Scientist: The target is a transposase InsH N-terminal domain-containing protein from the PVC group: MMTKFDASKPIQGNLFKVMLRDIVSPEHGLVRLGNALDWGRFEEALAPVYCADNGRPSIPVRTMVGLALLKDMFGLSDQEVLDNWCKDPYWQYFCGGVFFEHEPPTDQSAMSRWRKRAGESGAMDMIKETLASIGAQTFVRAHSRTGKEMP

The starting binder is: MDERIEKAPARFQEFLSAARERAKKAKSPDNKEEKEEEFREFKEEFSRRTNDFLDVLDEIESQ

Backbone model:
Amino acid sequence: MMTKFDASKPIQGNLFKVMLRDIVSPEHGLVRLGNALDWGRFEEALAPVYCADNGRPSIPVRTMVGLALLKDMFGLSDQEVLDNWCKDPYWQYFCGGVFFEHEPPTDQSAMSRWRKRAGESGAMDMIKETLASIGAQTFVRAHSRTGKEMP
Amino acid sequence: MDERIEKAPARFQEFLSAARERAKKAKSPDNKEEKEEEFREFKEEFSRRTNDFLDVLDEIESQ
């Protein structure tokens, strides 16, 4: 009847951090998209907002922009995107994660405040342009400019 | 061939628009298990459609 339950739990809970790159497929669409995006453009645009705000400098730009992109691409609420982020290693990888995390990187209130600041910096326009750019960047511009976009 | 490449951006944008409509439908509270499976299928389709588009872009760059 001897039970050895106490000594084993701490080892099991903390010994293994899982690197996201070891468990996501490099061929997955979100992995390829995350590798193709120029996250540096967003960092440059948001640097003034991050420097002026002393509240949360620890949340990386790629994490917040990634959440905003996922929210828009999947048509989700802030809470829904955070819930899915916690369950999906591909979403964590897309947002710049290194290890799989069990807790959300931020909360709904922080996301709402971030979007207001990002709108003031022009970064929300860049996010929208990025999504349009992915879909139209290379080969629709001639057709789109000549007639299709006229009201 | 040229038509496939020419239409790829529009096809991806159509998929993104349809994705938003599917997300609106997924807000129904009934059939919770069906809703979860539908979202899983949606994520898989999203990955495939993103790959289709990125493959076209890779083709163009490698020309």
């Amino acid at each position: 009847m001897m039970t050895k339950f106490d000594a084993s739990k701490p080892i099991q809970g903390n010994l293994f951090k899982v690197m996201l790159r070891d468990i996501v497929s490099p061929e997955h669409g979100l992995v390829r998209l995350g590798n193709a995006l120029d996250w540096g453009r967003f960092e440059e645009a948001l640097a003034p907002v991050y420097c002026a705000d002393n509240g949360r400098p620890s949340i990386p730009v790629r994490t917040m922009v990634g959440l905003a992109l996922l929210k828009d691409m999947f048509g989700l609420s802030d809470q829904e995107v955070l819930d899915n982020w916690c369950k999906d290693p591909y979403w964590q990888y897309f947002c710049g994660g290194v290890f799989f995390e069990h807790e959300p990187p931020t909360d709904q209130s922080a996301m709402s405040r971030w979007r207001k600041r990002a709108g003031e910096s022009g970064a929300m326009d860049m996010i929208k342009e990025t999504l349009a750019s992915i879909g139209a960047q290379t080969f629709v511009r001639a057709h789109s400019r000549t007639g299709k976009e006229m009201p | 061939m040229d038509e496939r490449i020419e239409k790829a951006p529009a096809r991806f944008q159509e998929f993104l628009s349809a994705a938003r409509e599917r997300a609106k439908k997924a807000k129904s509270p009934d059939n919770k298990e069906e809703k979860e499976e539908e979202f899983r299928e949606f994520k898989e389709e999203f990955s495939r459609r993103t790959n289709d588009f990125l493959d076209v872009l890779d083709e163009i760059e490698s020309q």

Colleague: All structures and binding outcomes here are computational predictions, not assay measurements.

Scientist: Take the binder changes Glu6→Lys, Arg20→Val and Ser47→Leu. Glu6 grazes target Phe139, Arg20 salt-bridges Asp72, and Ser47 touches His28 and hydrogen-bonds to Gly29's backbone. How does this mutant compare with the start?

Colleague: It is predicted to bind far more weakly, with no reliable pose. Valine cannot form the salt bridge and leucine may crowd target His28, but their effects can't be separated.

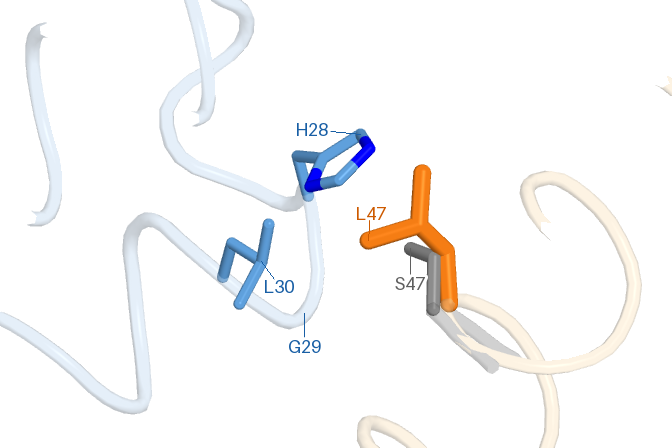
Ser47→Leu, overlaid on the earlier pose near His28, Gly29 and Leu30, with the old side chain gray, the new orange and target residues blue. Each close-up shows one of several predicted models, with close polar atoms joined by dashes; some don't hold up in repeat predictions, and the text doesn't count them.

Scientist: Try Glu6→Ser with Phe12→Leu, where Phe12 has no steady target contact. Is binding less or more avid?

Colleague: Much less avid in the prediction, and the pose is uncertain. The old contacts don't explain this.

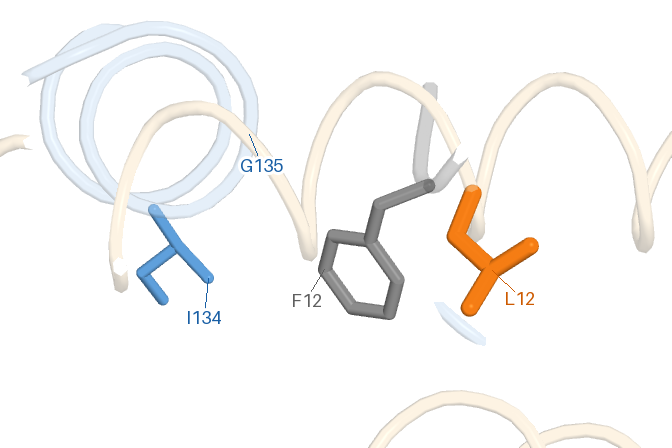
Phe12→Leu, overlaid on the earlier pose near target Ile134 and Gly135.

Scientist: Binder Phe53 rests against target Ile134 and Gly135. Would Glu6→Asp, Ser47→Glu and Phe53→His strengthen the grip?

Colleague: No, the predicted grip weakens, without a dependable pose. Histidine may be too polar for that nonpolar patch.

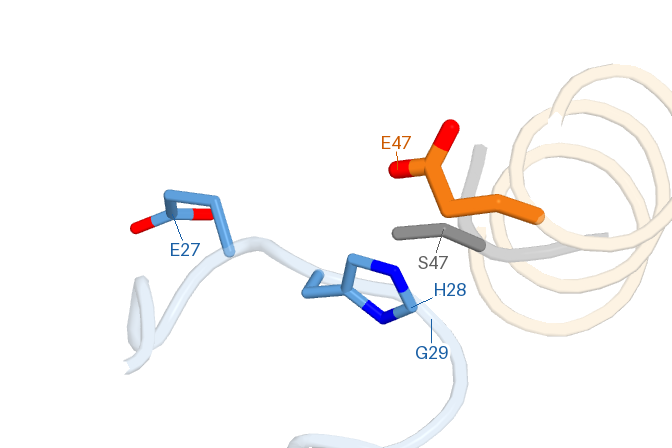
Ser47→Glu beside target Glu27, His28 and Gly29.

Scientist: Would Glu6→Lys, Phe12→Pro and Ser47→Lys, at positions already described, bind weaker or stronger?

Colleague: Far weaker, most likely, with no clear placement predicted. Proline could disrupt the binder's first helix, and lysine may be too long beside target His28.

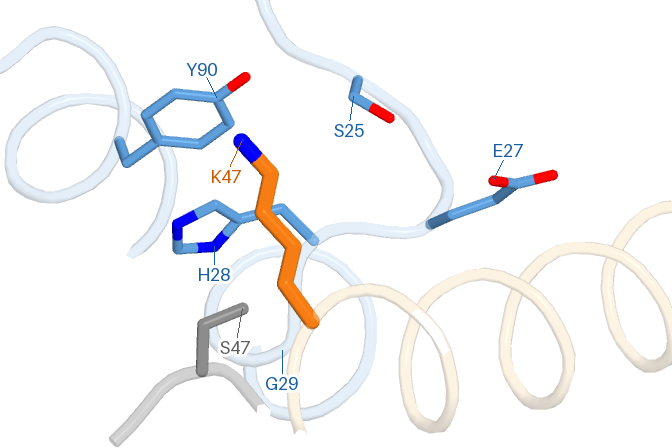
Ser47→Lys, overlaid on the earlier pose near target Glu27, His28 and Gly29.

Scientist: Next are Gln13→Tyr, Lys43→Arg and Phe46→Val. Gln13 hydrogen-bonds to target Leu131's backbone, Lys43 touches Phe74 and Trp91 and salt-bridges Asp88, and Phe46 covers Met73 and Phe74. Describe the binding.

Colleague: It is modelled as weaker, and no pose is trustworthy. Arginine keeps the charge, while valine may leave the hydrophobic patch underfilled, though nothing isolates that change.

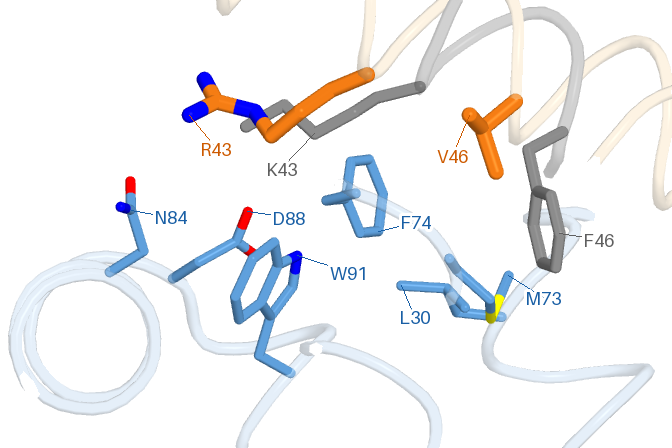
Lys43→Arg and Phe46→Val near target Met73, Phe74, Asp88 and Trp91.

Scientist: Binder Ile60 leans on target Phe139. Do Glu6→Val, Phe12→Thr and Ile60→His make binding less or more avid?

Colleague: Far less avid, as computed, again without a settled pose. Every Phe12 replacement fares badly, so its ring may support the binder's fold, but Glu6 always changes alongside it.

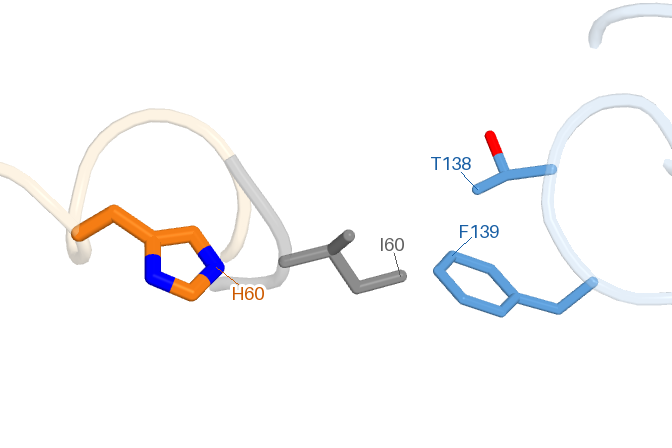
Ile60→His, overlaid on the earlier pose near target Thr138 and Phe139.

Scientist: Would Ala23→Gly and Ser47→Ala tighten the hold? Ala23 sits against target Gly75, and Ser47 against His28 and Gly29.

Colleague: Yes, predicted binding strengthens, and this becomes the current lead. Gly23 only brushes the target, and Ala47 keeps the His28 contact without the hydrogen bond. Binder Thr50, Leu57 and Glu61 gain packing, while Pro9 loses it. Smaller side chains may let the second helix settle better.

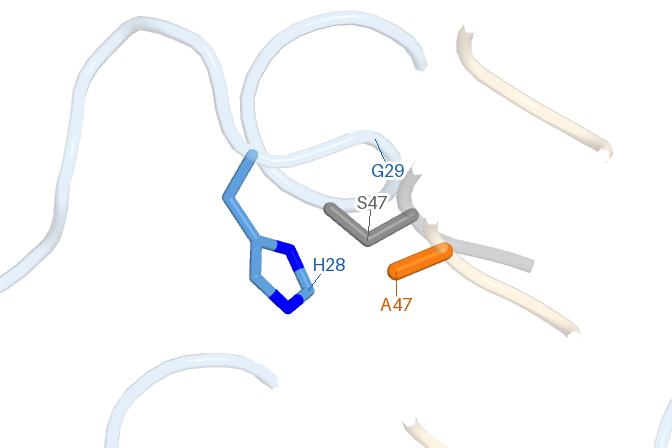
Ser47→Ala beside target His28 and Gly29.

Scientist: Now add Ala10→Glu and Phe42→Leu. Ala10 has no lasting contact, and Phe42 meets target Phe74. Weaker or stronger?

Colleague: Stronger, the prediction suggests, so both carry forward. Glu10 stays clear of the target and Leu42 still meets Phe74. Binder Arg20, Lys24 and Lys27 gain contacts with target Met73, Gly75 and Leu76, while Leu57 and Glu61 lose their recent gains. Perhaps the binder tilts toward that stretch.

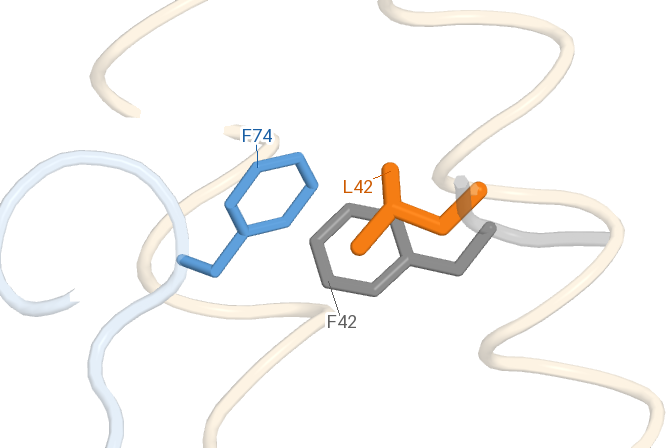
Phe42→Leu beside target Phe74.

Scientist: Consider Ala19→Gln, Phe39→Leu and Ala47→Val. Ala19 grazes target Met73 and Phe74, Phe39 nestles among Phe74, Leu76, Asn84 and Trp91, and Ala47 touches His28. How does it compare with the current lead?

Colleague: It is expected to bind much more weakly, with no convincing pose. Branched valine may crowd position 47, though the other changes could contribute.

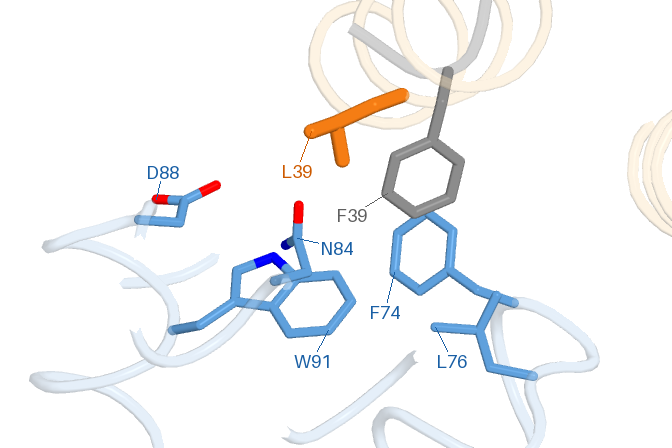
Phe39→Leu, overlaid on the earlier pose near target Phe74, Leu76, Asn84 and Trp91.

Scientist: What about Ala19→Ser with Arg20→Gln? Arg20 holds target Asp72 by a salt bridge and a hydrogen bond to its backbone. Less or more avid?

Colleague: Less avid, by prediction. Ser19 gains a hydrogen bond to target Met73's backbone, and Gln20 still hydrogen-bonds to Asp72, but the salt bridge disappears. That acid probably prefers a charged partner.

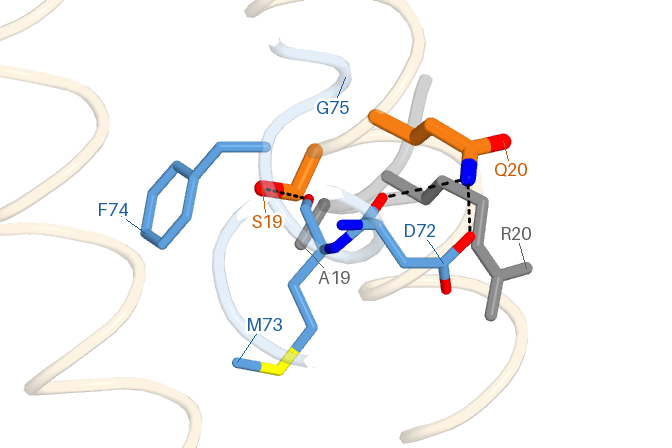
Arg20→Gln and Ala19→Ser beside target Asp72 and Met73.

Scientist: Would Pro9→Val, Ala19→Asn and Lys27→Arg strengthen the grip? Pro9 skims target Gly135 and Ala136, Ala19 skims Met73 and Phe74, and Lys27 lies against Leu76 and Glu80.

Colleague: Yes, the modelled grip is stronger, making this the current lead. Val9 packs against target Gly135, Asn19 hydrogen-bonds to Met73's backbone, and Arg27 adds a salt bridge to Glu80. Arginine's reach may help, as may removing proline from a helix.

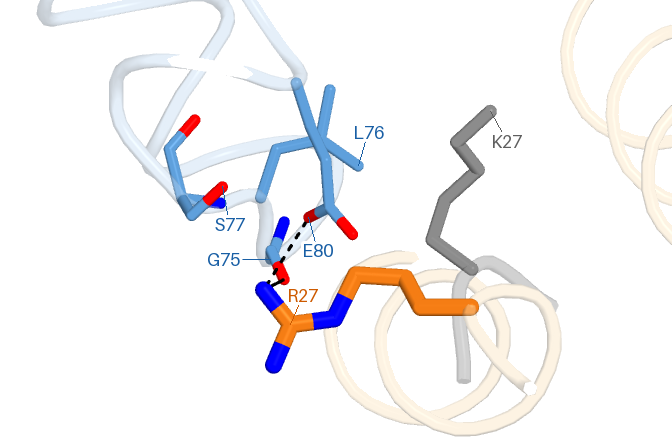
Lys27→Arg near target Leu76 and Glu80.

Scientist: Then come Gln13→Met, Glu38→Ala and Glu61→Lys. Gln13 now touches target Ala132 and hydrogen-bonds to its backbone, Glu38 has no steady partner, and Glu61 brushes Ala142 and His143. Weaker or stronger?

Colleague: Most likely stronger in the model, and all three are kept. Met13 lies against target Ile127 and Lys128, Lys61 hydrogen-bonds to Ile134's backbone, and Ala38 stays out of contact. Binder Met1 and Ile5 reach target Ala132, and Val9 reaches Lys128, though Arg20 loses its bond to Asp72's backbone. This target helix seems to welcome nonpolar packing.

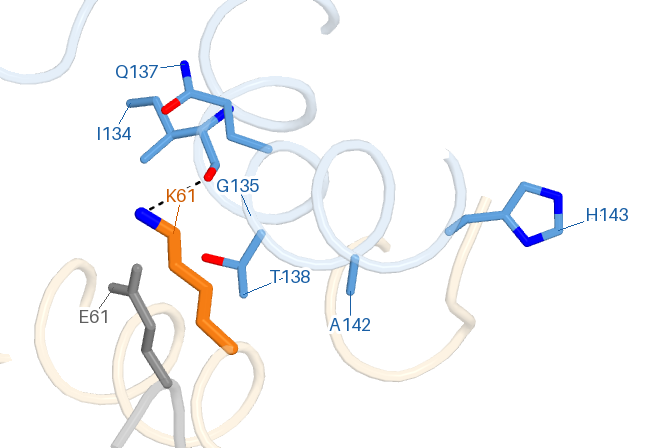
Glu61→Lys near target Ile134, Gly135, Ala142 and His143.

Scientist: Describe the mutant with Met1→His and Phe53→Leu. Met1 touches target Ala132, and Phe53 now rests on Leu131.

Colleague: It is predicted to bind more weakly than the current lead. His1 finds no steady contact, Leu53 still touches target Leu131, and binder Lys61 loses its hydrogen bond. Both changes may thin the hydrophobic cover.

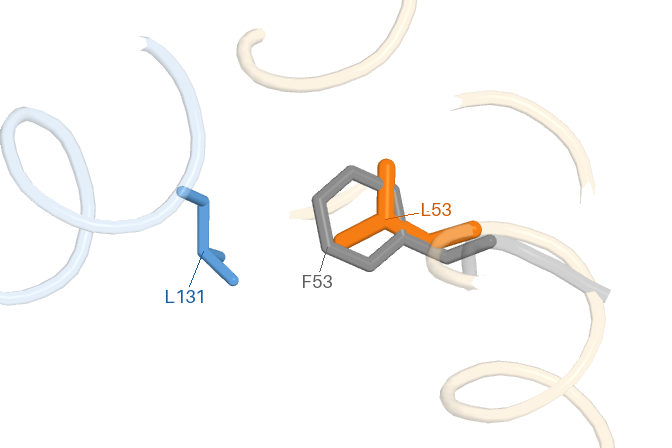
Phe53→Leu beside target Leu131.

Scientist: Take Phe39→Gln and Asp58→Thr. Phe39 still sits by target Phe74 and Trp91, and Asp58 salt-bridges Arg32. Less or more avid?

Colleague: About equally avid, as computed, so the current lead stays. Gln39 merely grazes target Leu76 and Asn84, and Thr58 grazes Arg32. The contacts don't explain this tolerance, although binder Asp55 also pairs with Arg32 and may compensate.

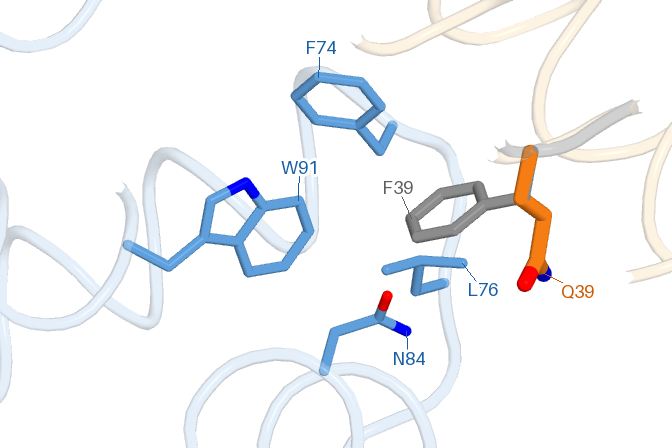
Phe39→Gln near target Phe74, Leu76, Asn84 and Trp91.

Scientist: Would Ile5→Tyr and Leu16→Met improve the hold? Ile5 touches target Ala132 and Gly135, and Leu16 touches Met73.

Colleague: No, the predicted hold weakens. Tyr5 hydrogen-bonds to target Leu131's backbone and reaches Phe139, and Met16 adds Met124. But binder Met1 and Val9 lose packing around target Ala132, so the bulky ring may displace the first helix.

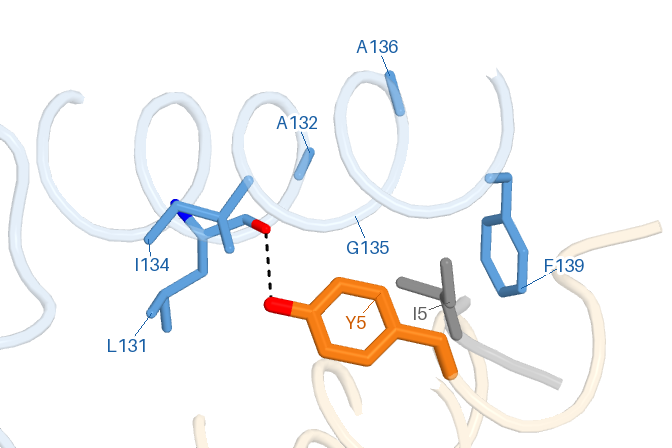
Ile5→Tyr near target Leu131, Ala132, Gly135 and Phe139.

Scientist: Consider Ala47→Glu, Phe53→His and Lys61→Phe, whose old residues contact target His28, Leu131 and Ile134 respectively. Weaker or stronger?

Colleague: Weaker, most likely, in the prediction. Glu47 still touches target His28, His53 only grazes Gly135, and Phe61 trades the hydrogen bond for packing on Phe139. Binder Met1, Ile5 and Val9 also lose contacts, suggesting a poorer fit along that target helix.

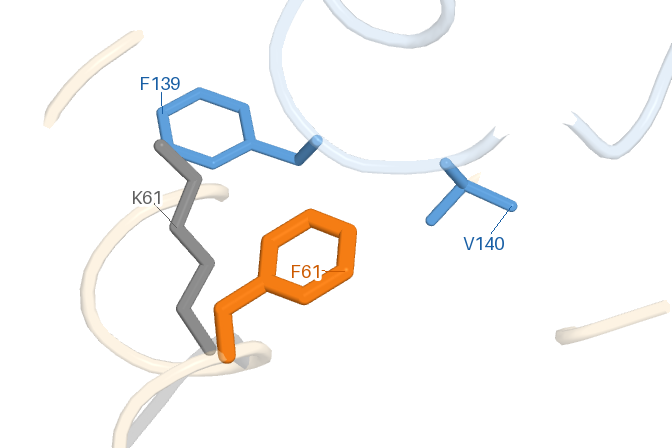
Lys61→Phe near target Phe139 and Val140, with the old binder overlaid on the new pose.

Scientist: Which design comes out best?

Colleague: The mutant that introduces Gln13→Met, Glu38→Ala and Glu61→Lys, on top of the earlier retained changes. It has a confident modelled interface and far better predicted binding than the start: MDERIEKAVERFMEFLSANRERGKKARSPDNKEEKEEAFRELKEEFARRTNDFLDVLDEIKSQ

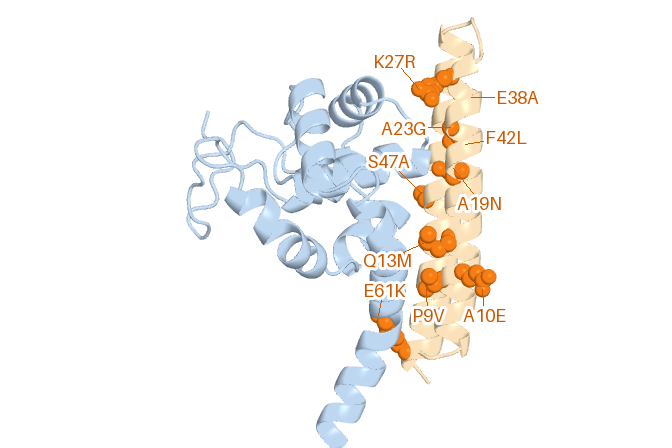
The final complex, with the target pale blue, the binder pale orange and side chains that differ from the start as orange spheres.

Scientist: What does this target want from a binder?

Colleague: The predictions favor nonpolar side chains at binder positions 1, 5, 9, 12, 13, 53, 54 and 57, covering the target helix from Ile127 to Gly135, with Lys61 bonding to its backbone. Binder Leu16 and Phe46 cover target Met73, and Asn19 supplies a polar group for its backbone. Positive side chains at binder 20, 27 and 43 meet target Asp72, Glu80 and Asp88, while binder Asn51 and Asp55 hold target Arg32. Positions 39 and 58 appear more forgiving.

The predictions argue against anything larger than alanine or serine at 47, a bulky ring at 5, and giving up Phe12, Arg20 or Phe53. Every mutant combines changes, so these preferences remain inferences.